Substitutions in a nanobody against a bacterial DUF2442 protein

The target is a bacterial protein containing a DUF2442 domain, and the binder is a 125-residue nanobody (VHH).

Target sequence: MVRVRSVEIEPNFHLRLTFTNGETRCFDMRPYLDLPVFRRLRDPAFFALAHVEYGTVVWPGAIDIAPETLYERSMAVVRTETSHHA

Starting nanobody: QVQLVESGGGLVQAGGSLRLACIASGRIPSNVLMAWFRQAPGKEREFVAAIGWSKDKTYYGESVKGRFTISRDNAKNTVYLQMNRLKPEDTAVYFCAALQRGIEDDNGGARNSFWGQGTQVTVSS

Structure prediction before any mutation:
Amino acid sequence: MVRVRSVEIEPNFHLRLTFTNGETRCFDMRPYLDLPVFRRLRDPAFFALAHVEYGTVVWPGAIDIAPETLYERSMAVVRTETSHHA
Amino acid sequence: QVQLVESGGGLVQAGGSLRLACIASGRIPSNVLMAWFRQAPGKEREFVAAIGWSKDKTYYGESVKGRFTISRDNAKNTVYLQMNRLKPEDTAVYFCAALQRGIEDDNGGARNSFWGQGTQVTVSS
């Protein structure tokens, strides 16, 4: 079972995620911001509080999203080349 | 693990200033986001400000932007919140938190977030 190992914030409500299987993926949170549980994330400063707990992405106030959703709905980042020297 | 202790709270008149400090005991991982939250009686906990432990990105809640400044001193394992032009609406218990954005090793410190016990700030009109 894949879990999130790290999260970074990218513009336009995107998350850059690394998973326990070694993949780096980019997740667009925008389709989810209309859900009541995620409406506070529309504030970019609050969105930036994303952190990792229990193998997924969490925000303060027990706001989380399933790691399966993060993995299955994200797009693979083509590689290592750019992040190797960032 | 990491323990966080806030200090610097107190009573101040509207228009005044206070500086809060959050001192960490133990190693803070490089990818941690240090943050201040506050909670007034009868209200939900509100985000105030955040700063990266290894990066100089800062974030502010809309109600404090322009009045509060978050900063850090890595050598002292400390994060500060400078609060200027204080208003009675800023009255709250202020909490420091460490939000972990990644796991260094499989069990790299294990706990994902850490919270202090809080310090009271009271702004009188």

The target's site combines strand residues Arg5 to Ile9 and His51 to Glu53, a largely nonpolar helical patch around Ala45, Ala48 and Leu49, and loop residues including Arg3, Thr20, Tyr54, Gly55 and Pro60. Nothing here has been made or tested, so all structures and binding effects are predictions.

Numbering is sequential along each chain, with no antibody scheme. All substitutions are in the nanobody, and each variant is compared with the working design, meaning the best so far.

1. L99Y+S113D is expected to reduce affinity sharply. In the starting CDR3, Leu99 rests against target His51 and Ser113 hydrogen-bonds to target Glu53, but the variant cannot be placed reliably. Tyrosine may crowd the histidine, or aspartate may repel the glutamate.

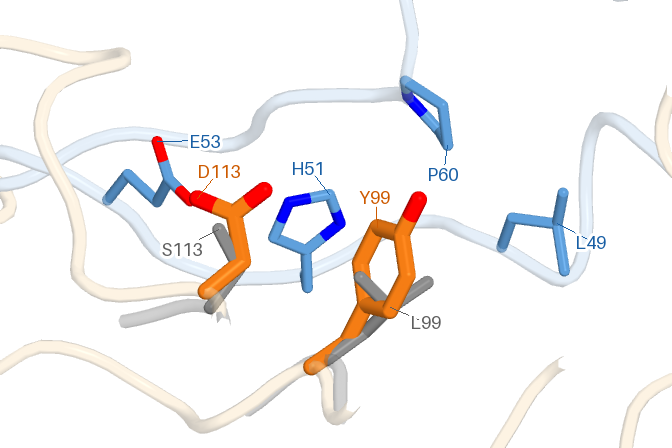
L99Y+S113D laid onto the earlier pose near target Leu49, His51, Glu53 and Pro60, with old side chains gray, new ones orange and target residues blue. Each close-up shows one of several predicted models, with close polar atoms joined by dashes; only those that persist from model to model count as bonds in the text.

2. Y59M+N112W is a much poorer predicted binder. Tyr59 in CDR2 covers target Ala45 and Ala48, while Asn112 in CDR3 lies against target Glu53. The variant's binding geometry is uncertain. Flexible methionine may cover the alanines less well than a ring, and tryptophan may be too bulky.

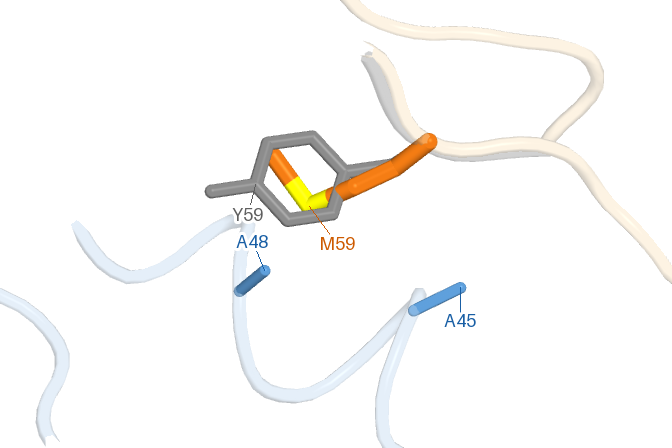
Y59M laid onto the earlier pose, with target Ala45 and Ala48.

3. Y59K+R101N should also reduce affinity greatly. Arg101 in CDR3 touches target Val7, pairs with its backbone, and hydrogen-bonds to the backbone of target Ala48 and Ala50. No dependable pose emerges. Asparagine probably lacks arginine's reach, while lysine brings charge to the nonpolar alanines.

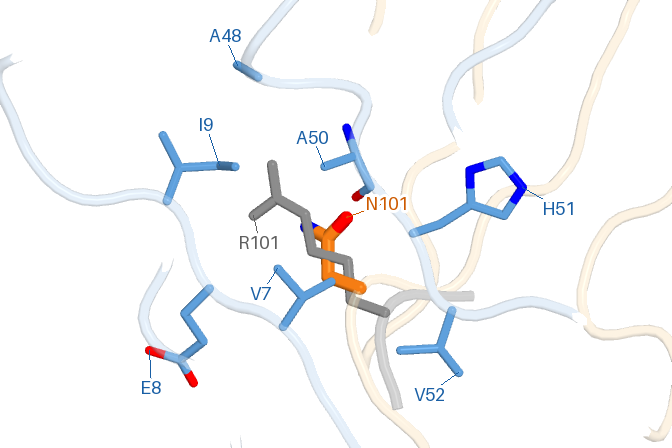
R101N among target Val7, Ala48, Ala50 and their neighbors.

4. With L33K+Y59H, predicted binding is far poorer. Leu33 in CDR1 normally meets target Leu49, beside the alanines under Tyr59. Both replacements are more polar, which plausibly suits this patch badly, though the modelled complex is too uncertain to show it.

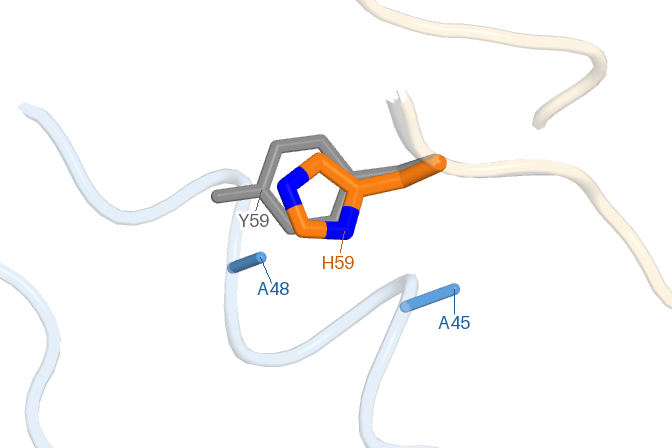
Y59H laid onto the earlier pose beside target Ala45 and Ala48.

5. R101Y+N112T leaves expected affinity about the same, and is not kept. The nanobody adopts a different pose. Tyr101 contacts target Pro44 and Ala45 in place of arginine's partners, and Thr112 leaves target Glu53 to hydrogen-bond with target Glu8 and the Ile9 backbone. The tie therefore says little about whether tyrosine fits the original position.

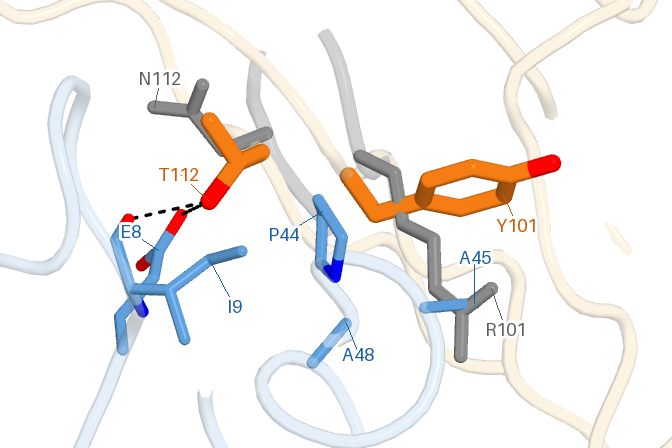
R101Y+N112T with the old binder laid onto the new pose, near target Glu8, Ile9, Pro44, Ala45 and Ala48.

6. A50Y+R101M makes a far poorer predicted binder, with no trustworthy placement. The nanobody's Ala50, in CDR2, only grazes target Leu49, but there may be no room for a ring. Methionine keeps much of arginine's length without its hydrogen-bonding tip. Either could be responsible.

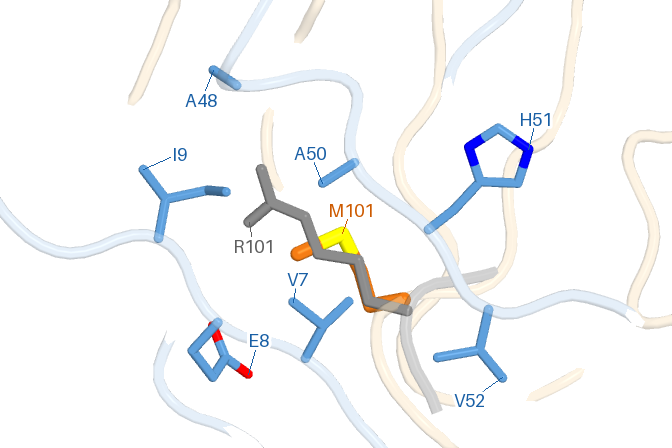
R101M laid onto the earlier pose among target Val7, Ala48, Ala50 and nearby residues.

7. Q100N+G109D is expected to enhance affinity and becomes the working design. Asn100 keeps glutamine's backbone hydrogen bond with target Val52, and position 109 has no persistent target contact before or after. The gains lie elsewhere in CDR3: Ile103 now leans on target Arg5, and Asn112 hydrogen-bonds to the target Val52 backbone. The loop may settle better, but neither substitution can be credited alone.

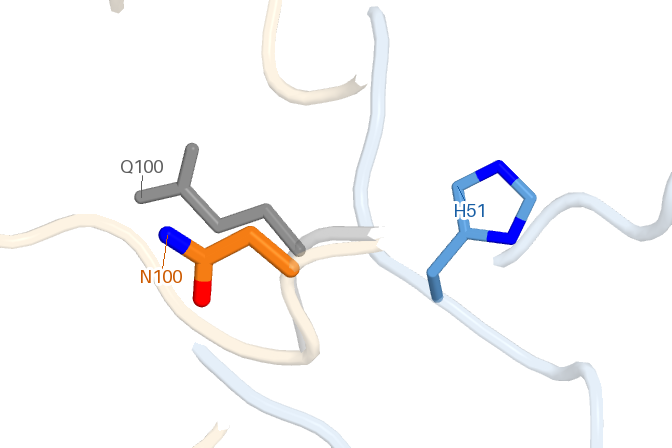
Q100N beside target His51.

8. For L99N+R101V, a large reduction in affinity is expected. The model finds no convincing arrangement. Asparagine offers target His51 less nonpolar surface than leucine does, and valine cannot supply arginine's side-chain hydrogen bonds, so both are plausible causes.

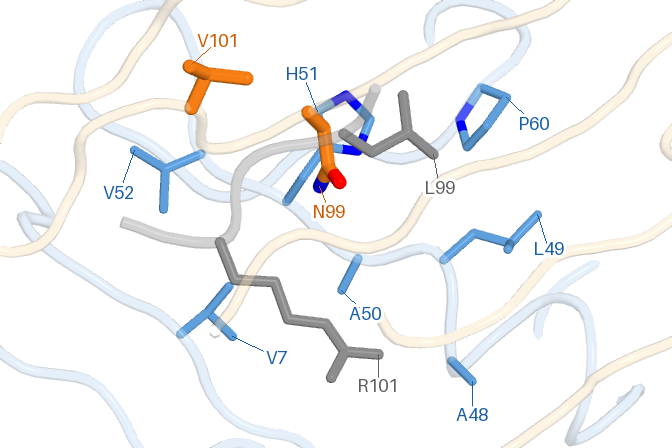
L99N+R101V laid onto the earlier pose near target Val7, Ala48, Ala50 and His51.

9. L99V+R101N is likewise a much poorer predicted binder, and its pose is unresolved. Valine keeps position 99 nonpolar but may fall short of target His51. Since Arg101 is shortened too, this does not establish that valine itself is unsuitable.

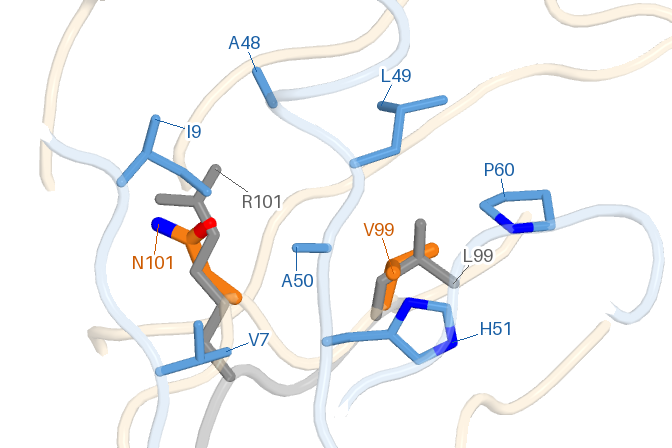
L99V+R101N laid onto the earlier pose, with target Val7, Ala48, Ala50 and His51.

10. G102I+D106E has essentially no effect on predicted affinity, so the working design stays. In CDR3, Gly102 only brushes target Arg5, Ser6 and Val52, whereas isoleucine sits firmly against Ser6. However, Ile103 loses its packing with target Arg5, perhaps cancelling the gain. Glu106, like the aspartate it replaces, hardly reaches that arginine.

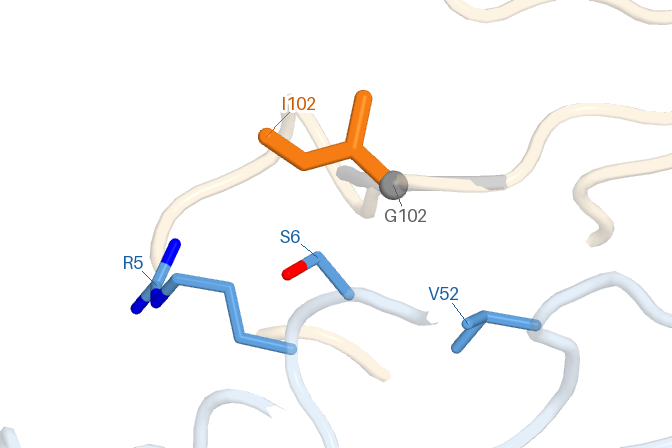
G102I with target Arg5, Ser6 and Val52.

11. N31T+Y59N is expected to reduce affinity substantially. In CDR1, Thr31 loses asparagine's faint contact with target Val7. Asn59 still touches target Ala45 but no longer Ala48. Together with the other replacements at 59, this suggests that tyrosine's broad ring suits the helix, although it is never changed alone.

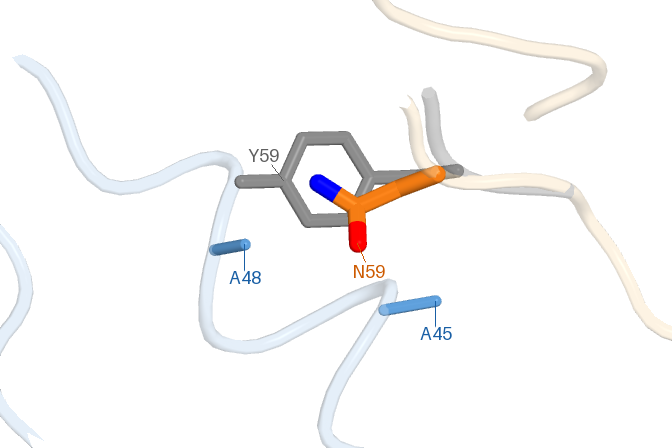
Y59N next to target Ala45 and Ala48.

12. Predicted binding is much poorer for R101F+G108S, which has no reliable pose. Phenylalanine cannot reproduce arginine's hydrogen bonds to the target Ala48 and Ala50 backbone. Gly108 in CDR3 only skims target Arg3, and the effect of serine there cannot be separated out.

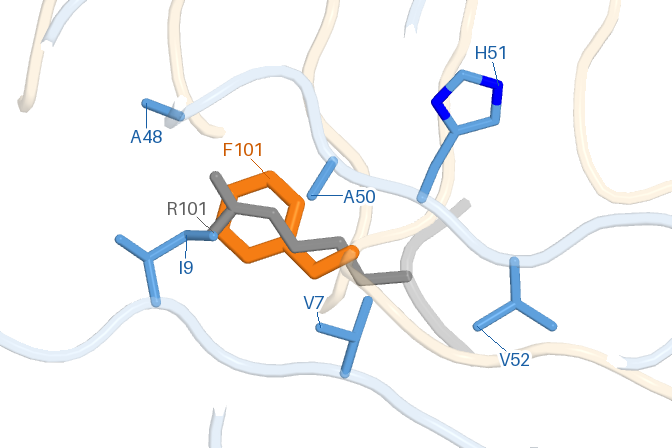
R101F laid onto the earlier pose among target Val7, Ala48, Ala50 and their neighbors.

13. L33H+N100T should reduce affinity severely. Its placement is again doubtful. Histidine is a more polar partner than leucine for target Leu49. Threonine could in principle keep the backbone bond with target Val52, though its branching might alter the loop.

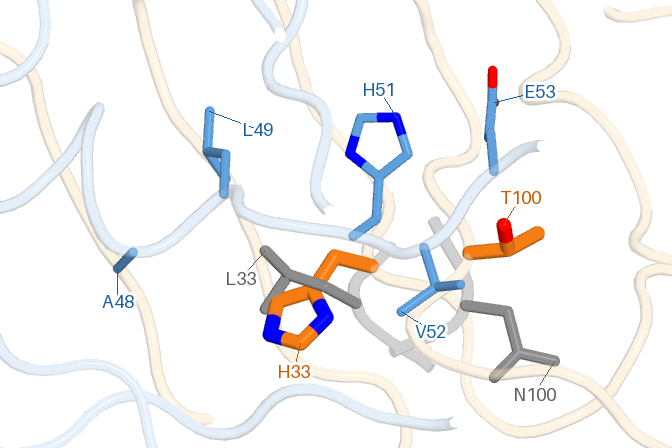
L33H+N100T near target Ala48, Leu49, His51, Val52 and Glu53.

14. R101V+A110E gives a far poorer predicted binder. The pose shifts, and Val101 keeps the backbone pairing with target Val7 and touches target His51, but the bonds to target Ala48 and Ala50 disappear. In CDR3, Glu110 also loses Ala110's backbone bond with target Tyr54. Both losses may matter.

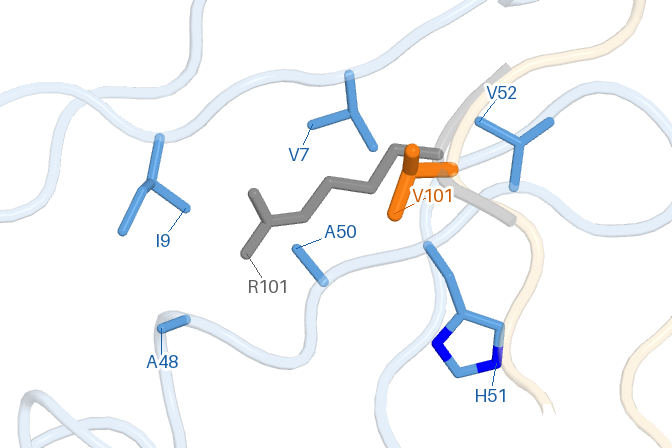
R101V with target Val7, Ala48, Ala50 and His51.

15. G102L+R111K is a better predicted binder and is carried forward. Leu102 lies against both target Arg5 and Ser6, which glycine scarcely reaches. Lys111, also in CDR3, makes slight contact with target Glu53 where arginine has no steady partner. Leucine, branching farther from the backbone, may fit better than isoleucine, but the accompanying substitutions differ.

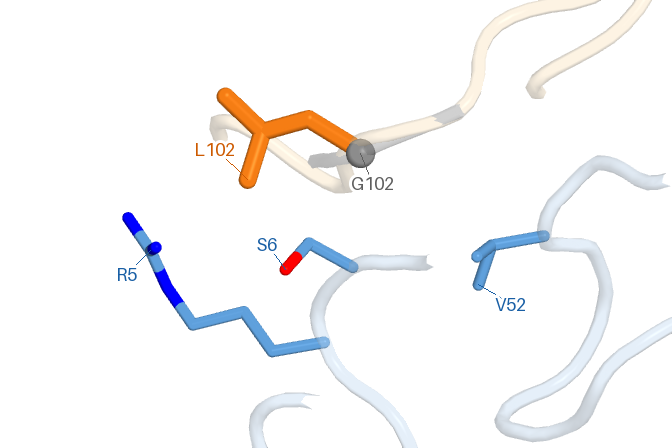
G102L beside target Arg5, Ser6 and Val52.

16. G108V+A110T is expected to enhance affinity and is kept. Gly108 is only loosely near target Arg3, Tyr54 and Gly55, whereas valine nestles against target Arg3, Thr20 and Gly55 and forms a backbone hydrogen bond with Gly55. Thr110 restores the backbone bond to target Tyr54, which Ala110 no longer holds steadily in the working design. Ile103 gains contact with target Glu53, and Lys111 with target Tyr54. Both new residues are beta-branched, which may favor an extended backbone suited to this pairing.

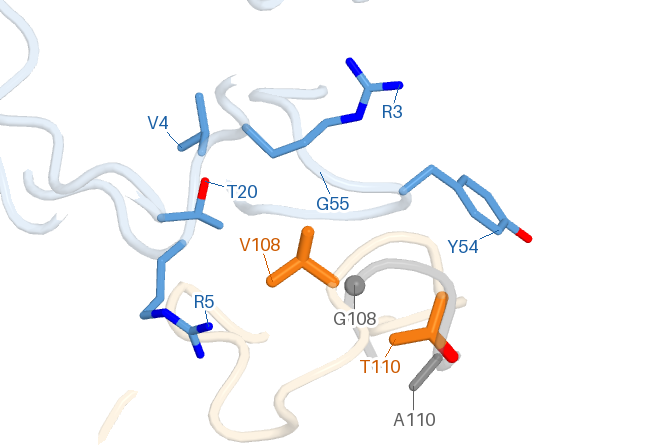
G108V+A110T with target Arg3, Val4, Arg5, Thr20, Tyr54 and Gly55.

The best design overall carries Q100N+G102L+G108V+G109D+A110T+R111K, all in CDR3. It is a far better predicted binder than the start, with a confidently modelled interface in which Asp109 now forms a salt bridge with target Arg3.

Final nanobody: QVQLVESGGGLVQAGGSLRLACIASGRIPSNVLMAWFRQAPGKEREFVAAIGWSKDKTYYGESVKGRFTISRDNAKNTVYLQMNRLKPEDTAVYFCAALNRLIEDDNVDTKNSFWGQGTQVTVSS

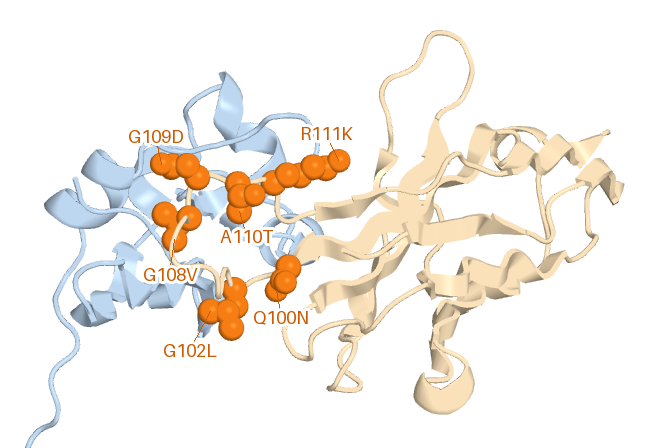
The final complex, with the target pale blue, the binder pale orange and side chains that differ from the start as orange spheres.

The predictions favor a nanobody that covers the target's helical patch with nonpolar and aromatic side chains: Leu33 and framework Phe37 and Phe47 around target Leu49, and Tyr59 over target Ala45 and Ala48. Leu99 extends this cover to target His51. In this pose, position 101 appears to need arginine's length and hydrogen-bond donors to reach the target Ala48 and Ala50 backbone.

Along CDR3, they favor backbone pairing of nanobody positions 100, 101, 103, 108 and 110 with target Val52, Val7, Arg5, Gly55 and Tyr54, respectively. The preferred side chains include leucine at 102, valine at 108, threonine at 110, an acid at 109, and small neutral polar residues at 112 and 113 beside target Glu53.

They disfavor polar replacements at 33 and 59, replacing Leu99 or Arg101 in this pose, and possibly an acid at 110 or 113. Because every variant changes two positions, these preferences remain inferences.